Side-chain swaps in a nanobody designed against a Streptomyces PucR domain protein

The target was a PucR C-terminal helix-turn-helix domain-containing protein from an unclassified Streptomyces, and the sequence used may represent only part of it.

Target sequence: MCAARQRLFAALTSEETFQRCDLEHLAAAARWPLPQSVQAVVSRDIRASIHVPNGCRVLRQVSMDRVRVLVAESESGPGRNAATALGPAFCGSPAVVGPNVPLALAGMSLRWAEHVLTELGRTAQGVHHAVDHPAGWILAHNRKVAESLAAALLEPLDACTPLRREQLEATLLAWLQWRAAPEVARALNVHPQTVRYRMRRLHALLGQALSDPDTCLALELALRSRCFPQLPHAPR

Starting binder, a 116-residue nanobody: QLQLVESGGGLVQAGGSLRLSCTASGSTAGMGWFRQGPGKEREFVAYIIWIDGETYYADSVKGRFTISRDNAKNTLYLQMNSLKSEDTAVYYCAALALGGGGEFVWGKGTRVTVSS

The site on the target combined loop residues such as Q36, N81, N100 and P102, the strand residues Q39 and H129, and a helical region around W137. Numbering ran sequentially along each chain, without an antibody scheme. All structures and binding outcomes described here were computed, and none was measured.

1. Predicted binding after a swap of G to E at position 102, in the binder's third hypervariable loop (CDR3), was much weaker. The glycine backbone had formed hydrogen bonds with target Q39 and H129 and with the backbone of target N100. With glutamate, the binder could not be placed reliably, perhaps because a long, charged side chain did not fit where the chains ran so close. The starting design remained the running best.

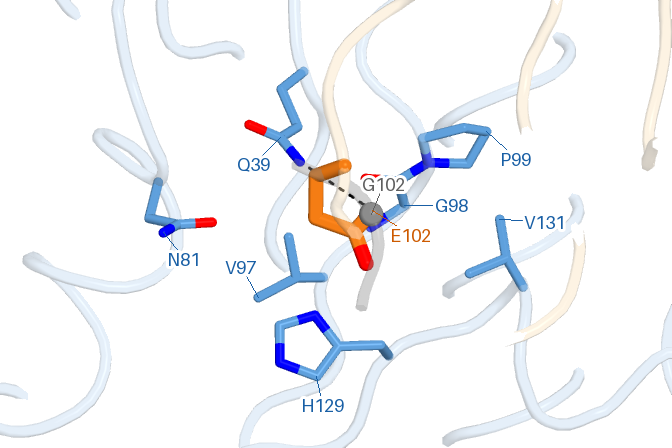
G to E at position 102, with the old side chain in gray, the new one in orange, and target residues including Q39, P99 and H129 in blue. The close-ups each come from a single predicted structure, whose polar contacts are dashed; the text follows the consensus of the predictions, so the two can differ.

2. The next swap was E to Q at position 103, also in CDR3, and it raised predicted affinity relative to the running best. Glutamate had simply rested against target N81, whereas glutamine kept that contact and formed hydrogen bonds with target Q39 and N81. An amide can donate hydrogen bonds as well as accept them, which probably suited these amide partners. Binder I49 lost its contact with target M108, and binder G99 its hydrogen bond to target D132. The swap was carried forward.

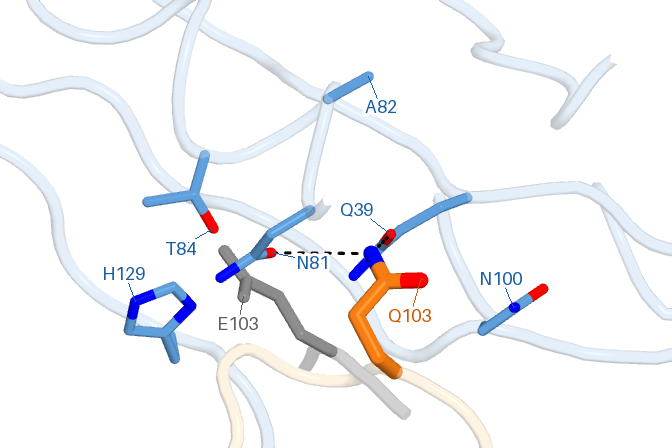
E to Q at position 103, shown with target Q39, N81 and N100.

3. The variant with F to Y at position 104, set against the running best, was predicted to be a far weaker binder. This CDR3 phenylalanine had lain against target N100 and V101, and with tyrosine no dependable model of the complex emerged. Tyrosine adds only a hydroxyl, so the ring tip may have lacked room or a partner for a polar group. Phenylalanine was kept.

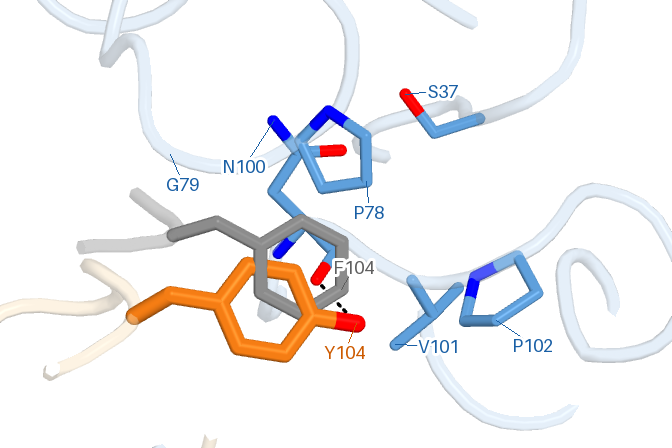
F to Y at position 104, shown with target N100, V101 and P102.

4. When G to R at position 101 was introduced into the running best, computed binding was greatly weakened. This CDR3 glycine had only grazed target Q39, N81 and H129, yet the arginine variant had no convincing bound arrangement. Such light contacts did not explain the loss, although the loop may have needed glycine's small size or flexibility. The swap was dropped.

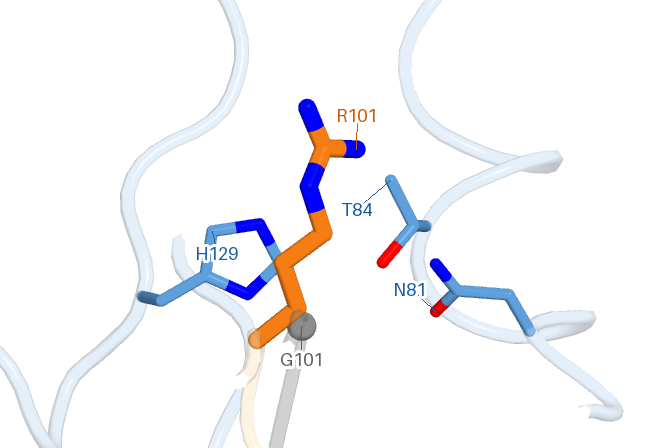
G to R at position 101, shown with target N81, T84 and H129.

5. With G to A at position 102, the modelled complex seemed much more loosely bound. In the running best, the glycine backbone bonded to target Q39 and N100, but with alanine the binder's placement became uncertain. Even a methyl group, which offers no hydrogen bond in return for the space it takes, appeared costly in this design. Glycine stayed.

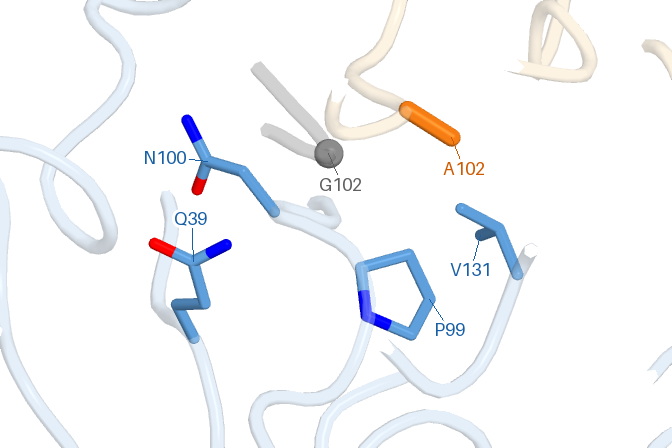
G to A at position 102, shown with target Q39, P99, N100 and V131.

6. A swap of L to F at position 98 sent predicted binding up against the running best. Leucine at this CDR3 position had made no consistent contact, whereas phenylalanine settled against target W112, P134 and W137. Binder D52 also gained contact with target H141. Aromatic rings pack well against tryptophan and proline, which probably accounted for the gain. The swap joined Q103 in the running best.

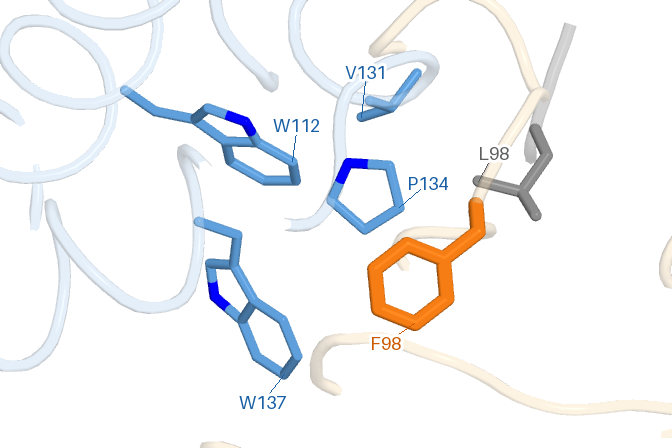
L to F at position 98, shown with target W112, P134 and W137.

7. Predicted binding after a swap of A to I at position 29, in CDR1, was stronger. Alanine had touched target W137, and isoleucine reached both W137 and W112. The larger nonpolar side chain apparently covered more of the patch that binder F98 also used, although binder D52 no longer packed against target H141. This variant became the running best.

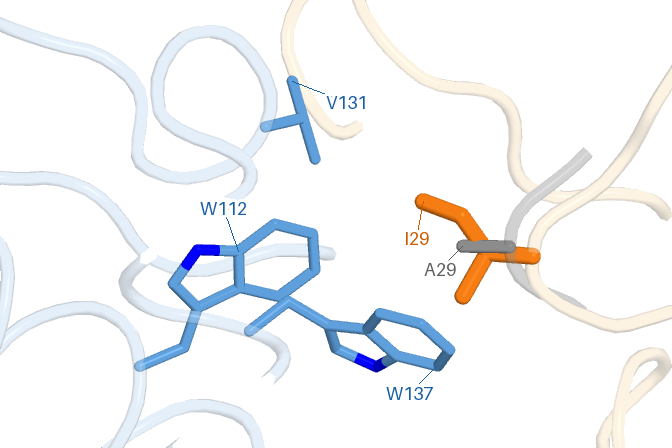
A to I at position 29, shown with target W112, V131 and W137.

8. Next came G to H at position 102, which sharply lowered computed affinity relative to the running best. Glycine had made a main-chain hydrogen bond with target N100, and the histidine variant could not be positioned with any certainty. A bulky, rigid ring probably prevented the two backbones from approaching closely. The swap was discarded.

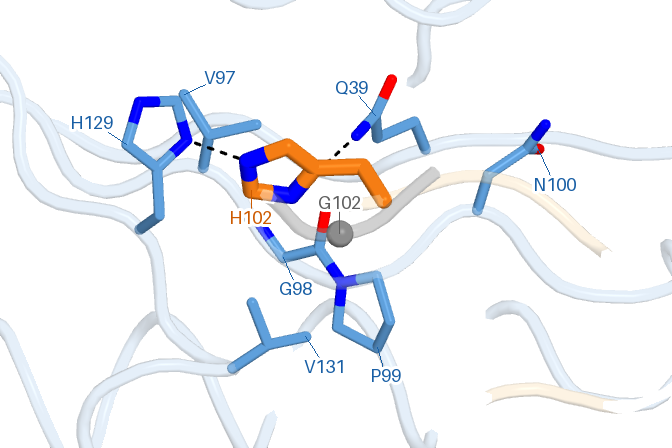
G to H at position 102, shown with target Q39, N100 and H129.

9. The variant with L to V at position 96, early in CDR3, was predicted to bind about as well as the running best. Leucine had pressed against target P99, while the shorter valine only brushed P99, N100 and V131. Binder F98 lost contact with target W137, and binder I29 gained contact with target V131, so the changes may have offset one another. Leucine was retained.

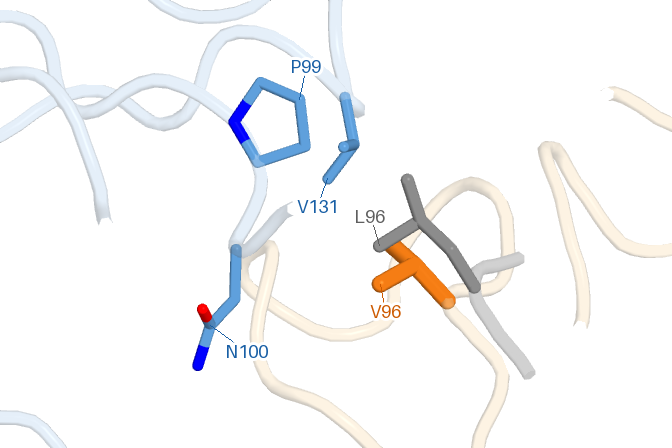
L to V at position 96, shown with target P99, N100 and V131.

10. When I to H at position 49 was introduced at the start of CDR2, predicted binding was severely weakened. Isoleucine had rested on target H141, whereas histidine lay against target L105 and M108. Binder W50 and I51 also gained contacts with target W137 and H141, respectively. The contacts alone did not explain the loss, though a polar ring may have been a poor substitute for a branched hydrocarbon. Isoleucine stayed.

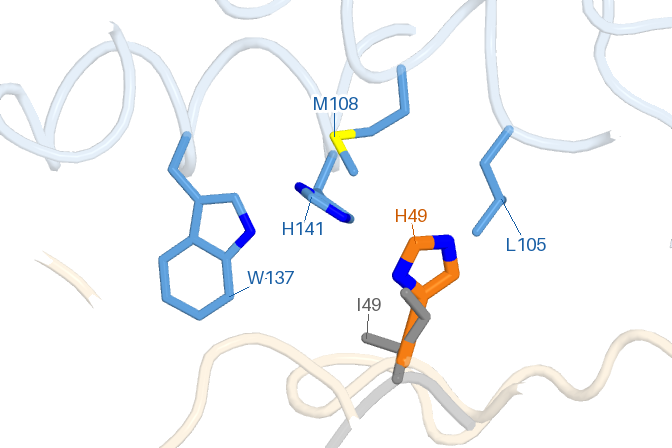
I to H at position 49, shown with target L105, M108 and H141.

11. With G to S at position 102, the modelled complex seemed about as tightly bound as the running best. Serine kept the main-chain bond with target N100, added a backbone hydrogen bond to target Q39, and bonded through its side chain to target H129. Binder G101 meanwhile lost its own bond to H129. The small hydroxyl may have paid for its space as alanine's methyl could not, although alanine had been tested in an earlier design. Glycine was retained.

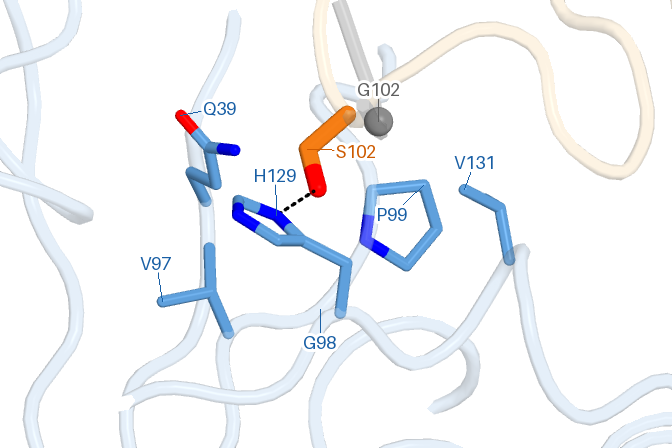
G to S at position 102, shown with target Q39, P99 and H129.

12. A swap of I to S at position 49 sent predicted binding far below that of the running best. Serine scarcely reached target H141, against which isoleucine had packed. Binder E43 lost contact with target Q36 and binder F98 with target W112, though binder G99 regained its bond to target D132. Together with the histidine result, this suggested a need for nonpolar bulk at position 49. The swap was dropped.

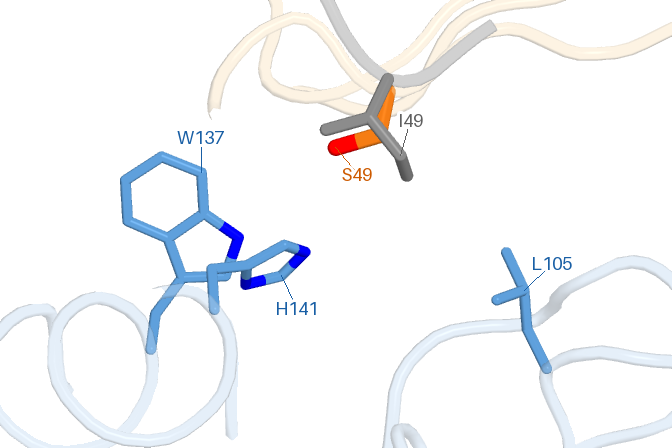
I to S at position 49, shown with target L105, W137 and H141.

13. Computed binding after a swap of Y to H at position 47, in the framework just before CDR2, was much weaker. Tyrosine had spanned target P102 and L105, but histidine reached only P102. Binder F98 also lost both target tryptophans, W112 and W137. New contacts from binder I29, G99 and W106 to target V131, D132 and P78, respectively, apparently could not replace that hydrophobic packing. Tyrosine was kept.

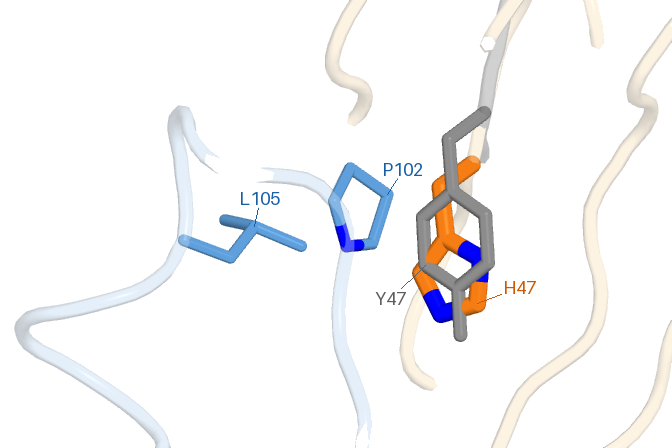
Y to H at position 47, shown with target P102 and L105.

14. The swap of G to R at position 99, in CDR3, neither raised nor lowered predicted affinity appreciably. Glycine had shared a main-chain hydrogen bond with target V131, while arginine made no lasting contact. The side chain may have faced solvent, but the contacts did not show why losing the bond cost so little. The running best was unchanged.

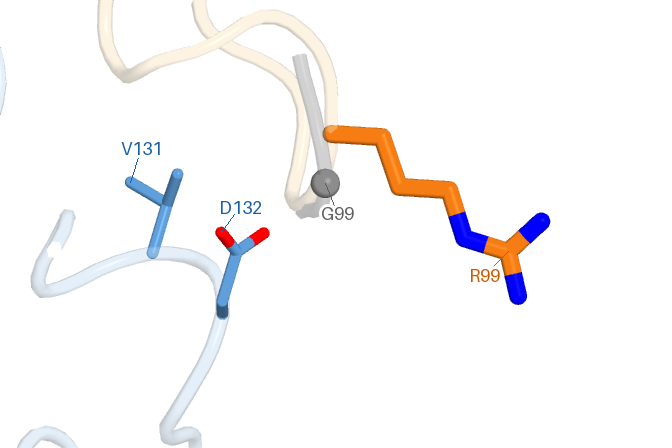
G to R at position 99, shown with target V131 and D132.

15. The variant with D to F at position 52, in CDR2, was predicted to be roughly equivalent to the running best. Aspartate had formed a hydrogen bond with target H141, and phenylalanine instead leaned on target W137 and H141. Binder E54 took up a hydrogen bond to H141, and binder I29 gained contact with target V131. The new contacts seemed to be worth about as much as the old, and aspartate stayed.

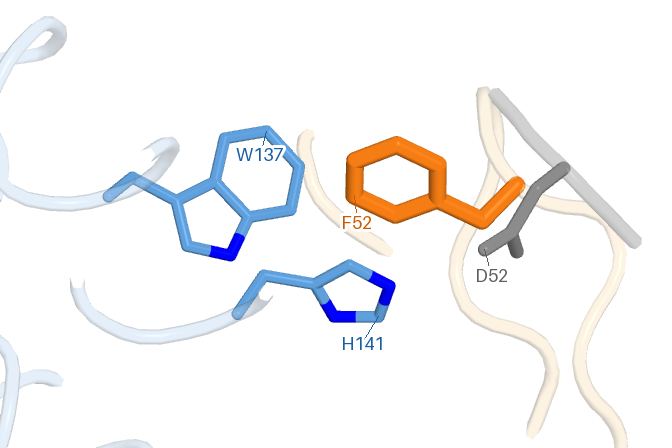
D to F at position 52, shown with target W137 and H141.

16. With Y to W at position 56, on the strand leaving CDR2, the modelled complex seemed about as tightly bound as before. Tyrosine had contacted target L105, and tryptophan covered both L105 and A104. Either aromatic ring appeared sufficient here, and tyrosine was retained.

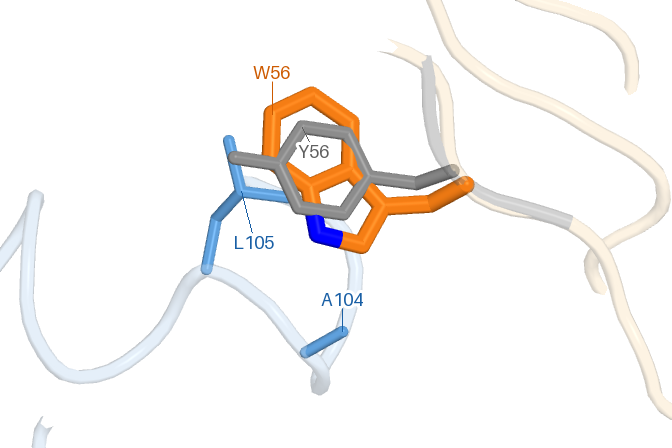
Y to W at position 56, shown with target A104 and L105.

The best design overall was variant 7, which carried E to Q at position 103, L to F at position 98 and A to I at position 29. It was predicted to bind far better than the starting design, and its interface was modelled with confidence.

Final sequence: QLQLVESGGGLVQAGGSLRLSCTASGSTIGMGWFRQGPGKEREFVAYIIWIDGETYYADSVKGRFTISRDNAKNTLYLQMNSLKSEDTAVYYCAALAFGGGGQFVWGKGTRVTVSS

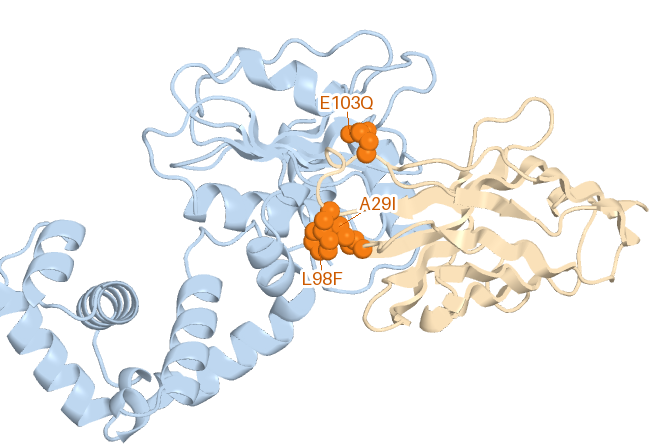
The whole final complex, with the target in pale blue, the binder in pale orange, and the side chains of binder I29, F98 and Q103 as orange spheres.

For this target, the predictions favored hydrophobic cover on two surfaces. On the helical patch of target W112, P134 and W137, they preferred an aromatic ring at binder position 98 and a branched nonpolar side chain at 29, with isoleucine at 49 against nearby target H141. On the target loop from N100 to L105, they favored phenylalanine at binder position 104, tyrosine at 47 and either tyrosine or tryptophan at 56.

The polar part of the site favored a closely fitting CDR3, with glycine at 101, glycine or serine at 102 beside the backbone of target N100, and a neutral amide at 103 bonding to target Q39 and N81. Binder positions 52, 96 and 99 tolerated the swaps tried without predicted gain. The choices to avoid, by these predictions, were arginine at 101, glutamate, alanine or histidine at 102, a ring hydroxyl at 104, histidine at 47, and polar replacements at 49.